# Swaps in an antibody Fv against thioredoxin domain-containing protein 17

The target is zebrafish (Danio rerio) thioredoxin domain-containing protein 17: MSKYEEVAVHGYEEFCKAVSDRKGKEIFAYFSGDKDEHGKSWCPDCVKAEPVVRAELPHLPEGTVFIYCQVGDRPYWKDSNNDFKKTLKLTGVPTLLRYGTPQKLVEEECFKADLVRMMFTED

The starting Fv, numbered sequentially along each chain, is: VH: QVQLVQSGAEVKKPGASVKVSCKASGYNFTVYAMHWVRQAPGQGLEWMGYIMPILDKTNYHQNFKDRVTMTRDTSISTAYMELSRLRSDDTAVYYCARNRGSVTSDIVLDPWGQGTTVTVSS VL: DIVMSQSPSSLSASVGDRVTITCKSSQSLSDSLSRKNPLAWYQQKPGKSPKLLIYWASKLQSGVPDRFSGSGSGTDFTLTISSLQPEDFATYYCQQTSNPSTFGQGTKLEIK

The two are predicted to dock like this:
């Protein structure tokens, strides 16, 4: 059984703190539109991608950190100057990325279990 | 071992189309993007775009968007690049090249096919 | 598109020389969160396809001799061959690996 740490954060500031608290660790981050009170994201692609990404989490290497980040509500995300777009250069949600590298899956790419698994397992 | 084997040389007239094939072996064809890069005689390398076989998703450089079509047949692990309305300055060696990693946000190319010479002349 | 400028365009050197080739991008390739620059180096011999040498600016591709090394960040990148061998005479290309990807114009390395 692969042992990984899951961290759930809301917004850019909590994301940055989660990363800084885990310096030296291998970090994968998943960015999704905020969930409503019924647990459903405002982002249809995020709703579709999440079960796929979650099904592949057992393939994460031992000692890896997985950060689940809700980026904000839809108005915040649509603002082209939000912190995720300005600083992380995110172009869409969902995004799954390997922190500290150029490697990421964006939007419909996150629907493919084989791509998600490769993201978690390849060097 | 990973191999990319391309179709043979082509001679075309201006206005025609060419379709180059790239047969992959030795890896899971669906999870690695296939890129196309061309090299005019005596010139450098020009990235044309890629196809993600698993999604049948393409991304073309703006200079080729109106004339290039990239396709694949997953049953025979083969990618195709078709360039239409050929001009003499399309004369080049056309390479297929695999994304080294599974993601297209990092376009590092390894390995490359042997290249296909396309000559456009009247 | 990000323009990649290589220098020199050509150079002559002897076996055993230390060779340095530079590559400059029209805008910074760094971002605040990625520690690995999207910059690769390729070797191409006449009549052959390019061969990957280095990616992420400094990571050596498997099977490539360790006399090849890469360095740099931001806009300025360097490929170094520490002791030139006869088989190293080729044209070298840098590439920025973000979408849309672009290549440098090439540096031809000739035997003196």
């Amino acid at each position: 059984m692969s042992k990984y740490e899951e961290v759930a954060v809301h917004g850019y500031e909590e994301f940055c703190k989660a990363v800084s608290d885990r310096k030296g660790k291998e970090i994968f981050a998943y960015f999704s539109g905020d969930k409503d009170e019924h647990g459903k994201s405002w982002c249809p692609d995020c709703v579709k991608a999440e079960p796929v990404v979650r099904a592949e989490l057992p393939h994460l290497p031992e000692g890896t950190v997985f950060i689940y980040c809700q980026v904000g509500d839809r108005p915040y995300w649509k603002d082209s100057n939000n912190d995720f777009k300005k600083t992380l250069k995110l172009t869409g949600v969902p995004t799954l990325l390997r922190y500290g590298t150029p490697q990421k899956l964006v939007e419909e790419e996150c629907f493919k279990a084989d791509l998600v698994r490769m993201m978690f397992t390849e060097d | 071992q990973v191999q990319l084997v391309q179709s043979g040389a082509e001679v075309k007239k201006p206005g025609a189309s060419v379709k180059v094939s790239c047969k992959a072996s030795g890896y899971n064809f669906t999870v690695y993007a296939m890129h196309w890069v061309r090299q005019a005689p005596g010139q450098g390398l020009e990235w044309m775009g890629y196809i993600m076989p698993i999604l049948d998703k393409t991304n073309y450089h703006q200079n080729f968007k109106d004339r290039v079509t990239m396709t694949r047949d997953t049953s025979i692990s083969t990618a195709y690049m078709e360039l239409s309305r050929l001009r003499s300055d399309d004369t080049a060696v056309y390479y297929c090249a695999r994304n080294r990693g599974s993601v297209t946000s990092d376009i590092v190319l390894d390995p490359w096919g042997q290249g296909t010479t396309v000559t456009v002349s009247s | 598109d990000i323009v990649m400028s290589q220098s020199p365009s050509s150079l002559s050197a002897s076996v055993g020389d230390r060779v340095t080739i530079t590559c400059k991008s029209s805008q910074s390739l760094s971002d605040s969160l990625s520690r690995k620059n999207p910059l690769a180096w390729y070797q191409q011999k006449p009549g052959k396809s390019p061969k990957l040498l280095i990616y992420w600016a400094s990571k050596l591709q498997s099977g490539v001799p360790d006399r090849f090394s890469g360095s740099g960040s931001g806009t300025d990148f360097t490929l170094t061959i520490s002791s030139l061998q006869p088989e190293d005479f080729a044209t070298y290309y840098c590439q920025q690996t973000s979408n849309p990807s672009t290549f440098g114009q090439g540096t031809k390395l000739e035997i003196k």

Every structure and outcome here is a computed prediction, untested by experiment.

## VL arginine 35 to leucine

Is this CDR-L1 swap expected to enhance or reduce affinity?

It is expected to do neither. VL Arg35 and its replacement both hydrogen-bond to target Gly100 backbone to backbone, which may explain why the side chain matters little here. The starting design remains the parent sequence, on which the next candidate is built.

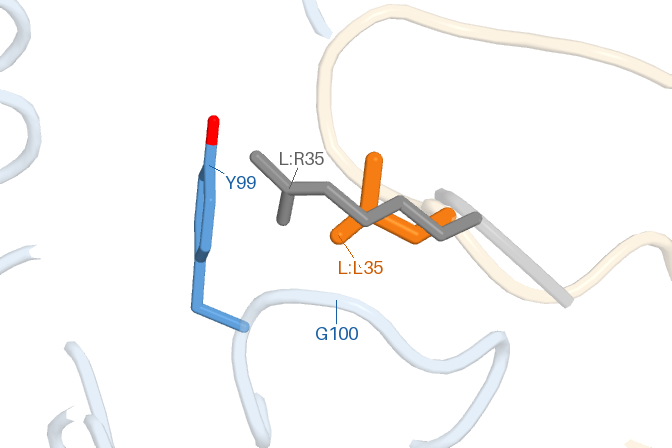
VL arginine 35 to leucine beside target Tyr99 and Gly100, with the old side chain gray, the new one orange and target residues blue. Here and below, any dashes link polar atoms that lie close in one sampled model; the discussion ignores those that don't recur across predictions.

## VH isoleucine 54 to leucine and leucine 55 to histidine

Do these CDR-H2 swaps leave binding better or worse than in the parent sequence?

Far worse, by prediction. VH position 54 keeps target Leu115 but loses Lys112, while VH position 55 keeps target Lys112 but loses Glu108 and Glu109. The salt bridge from VH Lys57 to target Glu109 also breaks. The original shapes seem to fit better, though neither swap is isolated.

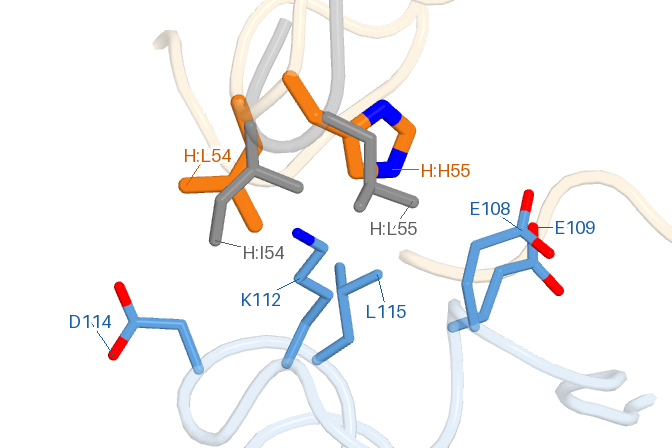
VH isoleucine 54 to leucine and leucine 55 to histidine near target Glu108, Glu109, Lys112 and Leu115.

## VH leucine 55 to arginine

Could arginine here give a tighter hold on the target?

No, the predicted hold is far looser. VH Leu55 rests against target Glu108, Glu109 and Lys112. A positive charge might seem suited to the glutamates, but the arginine cannot be placed reliably, so its contacts offer no explanation.

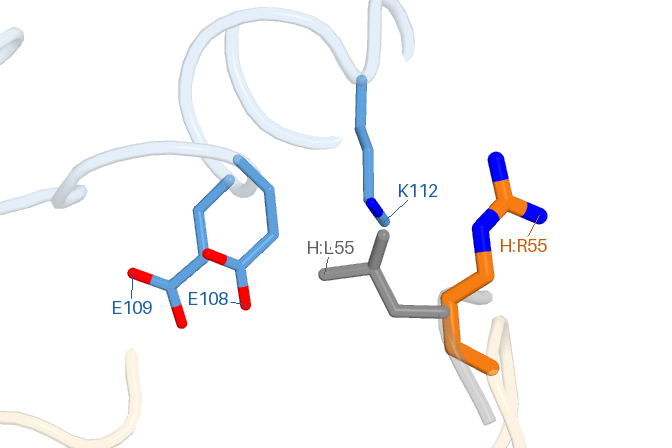
VH leucine 55 to arginine near target Glu108, Glu109 and Lys112.

## VH leucine 55 to tyrosine and valine 103 to tyrosine

With these tyrosines, is binding increased, decreased or unchanged?

Predicted binding is decreased. VH Tyr55 retains only target Lys112. In CDR-H3, VH Tyr103 gains a hydrogen bond to target Gln103 but gives up valine's contact with Lys104 and Leu105. The rings may be too bulky for sites that accommodate smaller aliphatic groups.

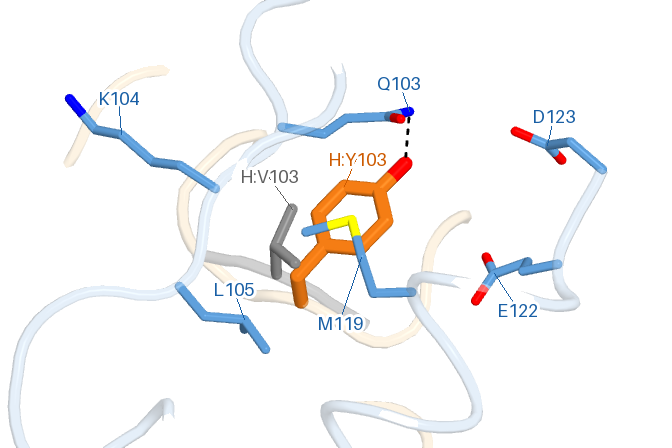
VH valine 103 to tyrosine near target Gln103, Lys104 and Leu105.

## VH valine 31 to phenylalanine and tyrosine 32 to asparagine, VL arginine 35 to lysine

Would you expect these swaps to destabilise the complex?

Yes, it is predicted to be greatly destabilised. In CDR-H1, VH Phe31 preserves valine's contacts with target Asp114 and Met118, but VH Asn32 hardly reaches Met118, where the tyrosine lay. VL Lys35 loses the backbone bond to target Gly100. Either loss could contribute.

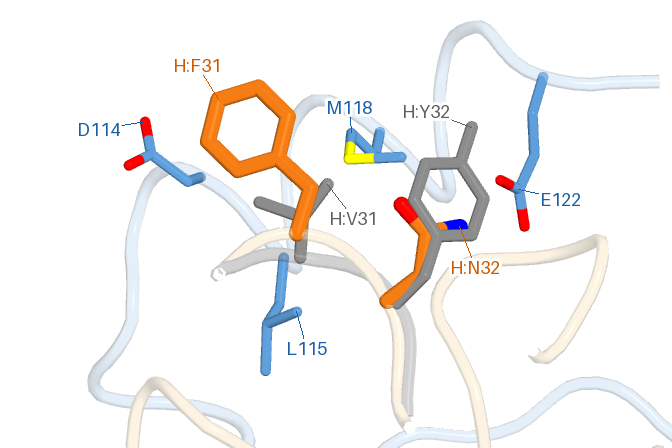
VH valine 31 to phenylalanine and tyrosine 32 to asparagine near target Asp114 and Met118.

## VH valine 31 to serine and serine 105 to glutamine

Would you call this candidate a stronger or weaker binder?

Much weaker, as modelled. VH Ser31 keeps target Met118 but loses Asp114. In CDR-H3, VH Gln105 still meets target Lys104, without serine's hydrogen bonds to the Pro102 and Lys104 backbone. VH Ser102 also loses its side-chain bond to target Glu122. The swaps' effects cannot be separated.

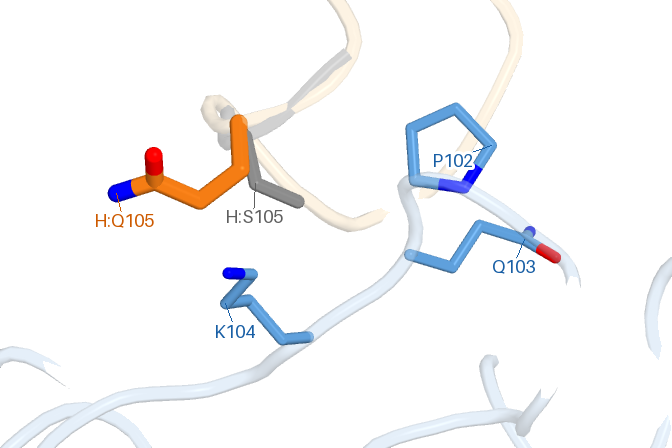
VH serine 105 to glutamine near target Pro102, Gln103 and Lys104.

## VH serine 105 to tyrosine, VL lysine 36 to asparagine

Is this pair expected to enhance or reduce affinity?

It is expected to enhance it, and both swaps enter the parent sequence. VH Tyr105 lies against target Lys104 without serine's hydrogen bonds, so those are apparently dispensable. In CDR-L1, VL Asn36 only grazes target Thr101, which lysine contacted. These local losses do not explain the gain, though VH Val31 now reaches target Leu115 and VL Arg35 bonds to the backbone of target Tyr99.

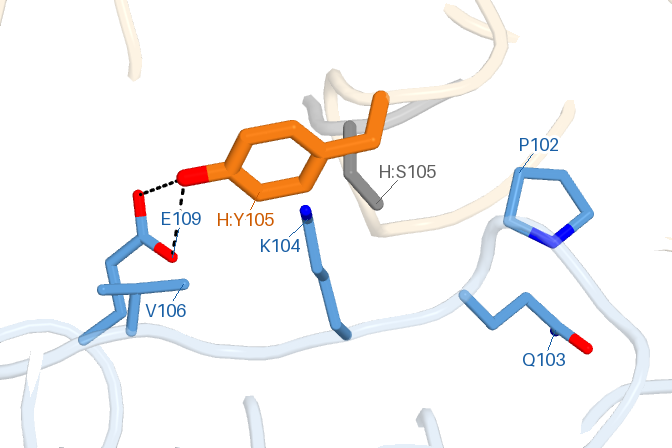
VH serine 105 to tyrosine near target Pro102, Lys104 and Glu109.

## VL serine 34 to methionine and asparagine 36 to glutamine

Do these longer CDR-L1 side chains leave binding better or worse?

Probably worse, though the prediction is uncertain. VL Met34 adds target Pro102 to serine's contact with Thr101, and VL Gln36 also settles against Thr101. The added contact does not account for the result, and the parent sequence stays.

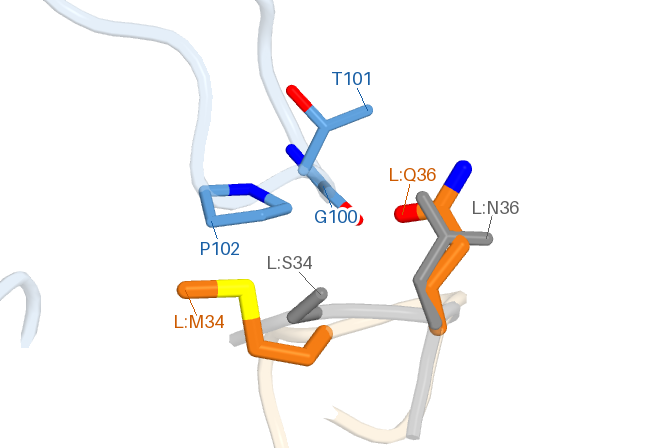
VL serine 34 to methionine and asparagine 36 to glutamine near target Thr101 and Pro102.

## VH glycine 101 to arginine and tyrosine 105 to serine, VL serine 34 to methionine

Could these swaps tighten the hold on the target?

Yes, the predicted hold is tighter, and all three are carried forward. In CDR-H3, VH Gly101 scarcely reaches target Glu122. Arginine hydrogen-bonds to target Gln103 and the backbone of Glu122 and Asp123, and its charge plausibly suits this acidic tail despite target Arg98 nearby. VH Ser105 restores its bonds to the target backbone, and VL Met34 spans target Thr101 and Pro102. No single swap can claim the credit.

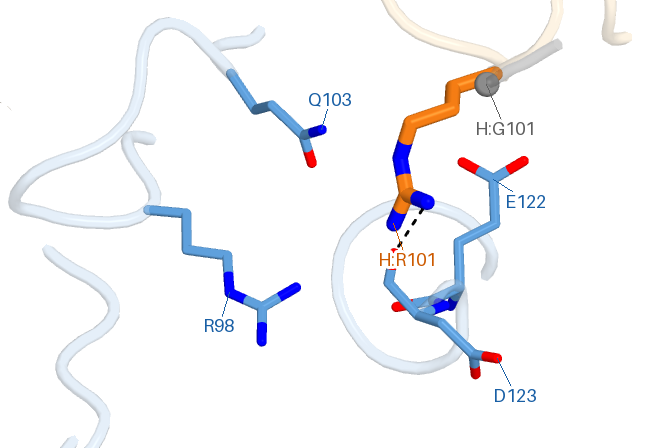
VH glycine 101 to arginine near target Arg98, Gln103, Glu122 and Asp123.

## VH methionine 52 to histidine and arginine 101 to glycine, VL arginine 35 to histidine

Would you classify this candidate's binding as increased, decreased or unchanged?

About unchanged, as computed. In CDR-H2, VH position 52 trades target Glu109 for Leu115. VH Gly101 forfeits arginine's hydrogen bonds. VL His35 loses the bonds to target Tyr99 and Gly100, along with the parent sequence's salt bridge to Glu26. New contacts, including VH Arg100 bonding to target Asp123, may compensate. None of the swaps is kept.

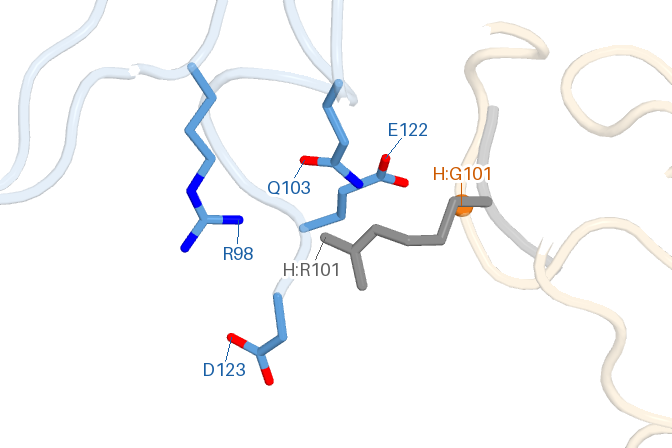
VH arginine 101 to glycine near target Gln103, Glu122 and Asp123.

## VL serine 98 to phenylalanine

Would you expect this CDR-L3 swap to destabilise the complex?

No, the complex is predicted to be stabilised, and VL Phe98 joins the parent sequence. Neither side chain touches the target consistently, and VH Asp106 even loses a hydrogen bond to target Gln103. The contacts do not explain the gain, which may be an indirect effect on loop shape.

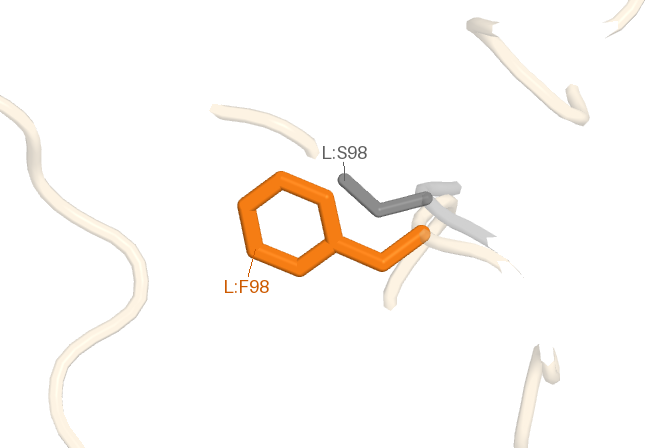
VL serine 98 to phenylalanine, with no target residue close enough to draw.

## VH serine 102 to alanine, VL arginine 35 to leucine

Would these swaps make a stronger or weaker binder?

Weaker, by prediction. In CDR-H3, VH Ala102 keeps target Met118 and its backbone bond to Glu122, but lacks serine's hydroxyl bond. VL Leu35 merely leans on target Gly100, losing the Glu26 salt bridge and the bonds to Tyr99 and Gly100. When leucine is tolerated in the starting design, the Gly100 bond survives.

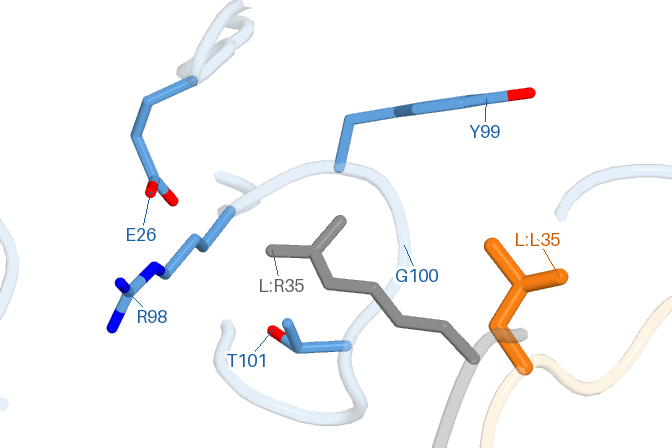
VL arginine 35 to leucine near target Glu26, Tyr99 and Gly100.

## VL arginine 35 to histidine

Is histidine alone expected to enhance or reduce affinity?

Neither is expected, and the parent sequence stands. VL His35 gives up the links to target Glu26 and Tyr99 but keeps the backbone bond to Gly100. The salt bridge thus seems expendable, perhaps because arginine also bears repulsion from target Arg98.

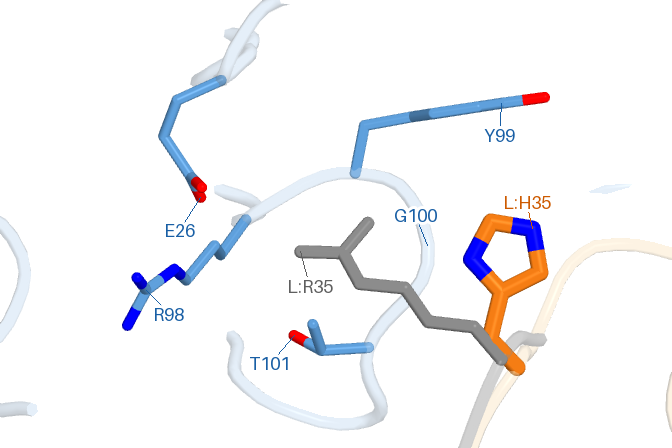
VL arginine 35 to histidine near target Glu26, Arg98 and Gly100.

## VL arginine 35 to methionine

Does methionine here leave binding better or worse?

Worse, as modelled. VL Met35 touches target Tyr99 and Gly100 without arginine's polar bonds, and VL Met34 slips off target Thr101 and Pro102. Among single swaps here, the outcome tracks the Gly100 backbone bond, suggesting that loop placement matters more than charge. That bond is not indispensable, since the three-swap histidine candidate loses it at no net cost.

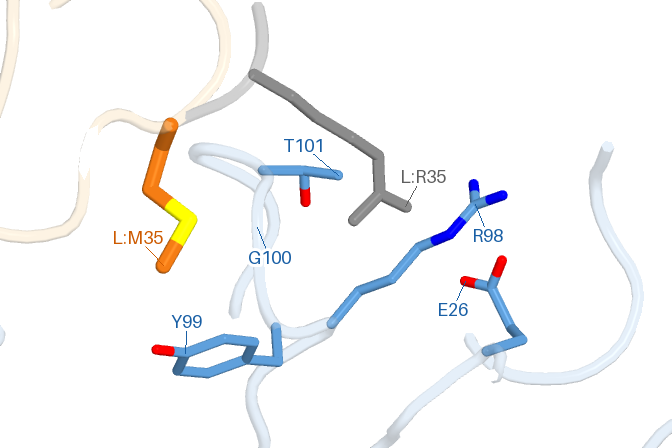
VL arginine 35 to methionine near target Tyr99, Gly100 and Thr101.

## VH serine 102 to alanine, VL aspartate 31 to asparagine

Could this pair give a tighter hold?

No, the predicted hold stays similar, and neither swap is kept. VH Ala102 again lacks the hydroxyl bond to target Glu122, while VH Val103 gains contact with target Lys104, Leu105 and Met118. In CDR-L1, VL Asp31 only brushes target Lys89, and asparagine makes no lasting contact. Alanine's tolerance here hints that VL Leu35 drives the loss in their earlier pairing.

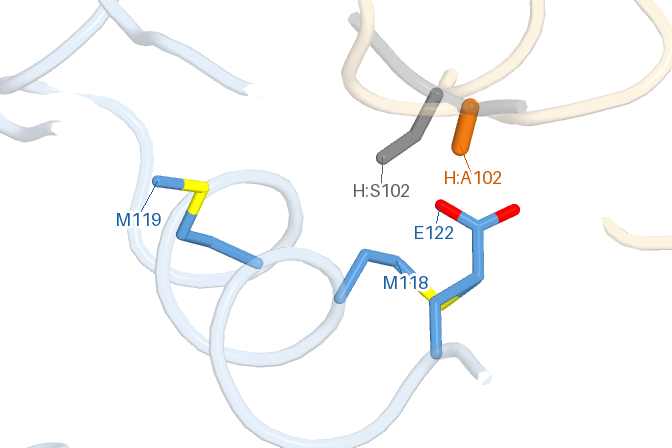
VH serine 102 to alanine near target Met118, Met119 and Glu122.

## What this target wants from a binder

The best design combines VH glycine 101 to arginine with VL serine 34 to methionine, lysine 36 to asparagine and serine 98 to phenylalanine. Its interface is confidently modelled, and it is predicted to bind far better than the start.

Its sequence is: VH: QVQLVQSGAEVKKPGASVKVSCKASGYNFTVYAMHWVRQAPGQGLEWMGYIMPILDKTNYHQNFKDRVTMTRDTSISTAYMELSRLRSDDTAVYYCARNRRSVTSDIVLDPWGQGTTVTVSS VL: DIVMSQSPSSLSASVGDRVTITCKSSQSLSDSLMRNNPLAWYQQKPGKSPKLLIYWASKLQSGVPDRFSGSGSGTDFTLTISSLQPEDFATYYCQQTFNPSTFGQGTKLEIK

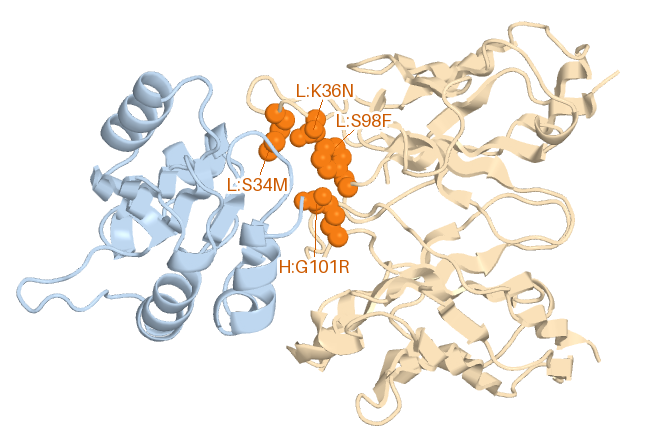
The final complex, with the target pale blue, the binder pale orange and side chains that differ from the start as orange spheres.

The predictions favor aliphatic VH Ile54 and Leu55 around target Lys112, with positive VH Lys57 pairing with target Glu108 and Glu109. They favor hydrophobic cover for target Met118 from VH Val31 and Tyr32. In CDR-H3, compact VH Val103 and Ser105 follow target Pro102 to Lys104, although tyrosine at 105 also appears in an improved candidate. VH Arg101 supplies hydrogen bonds to the acidic tail, but its individual benefit is unproven.

In VL, the predictions favor a CDR-L1 seated along target Gly100 to Pro102, with arginine or histidine at position 35 holding the backbone bond, and phenylalanine at position 98 outside the direct interface.

They disfavor arginine at VH 55 and methionine at VL 35. On the weaker evidence of combined swaps, they also disfavor rings at VH 55 and 103 and small polar residues at VH 31 and 32.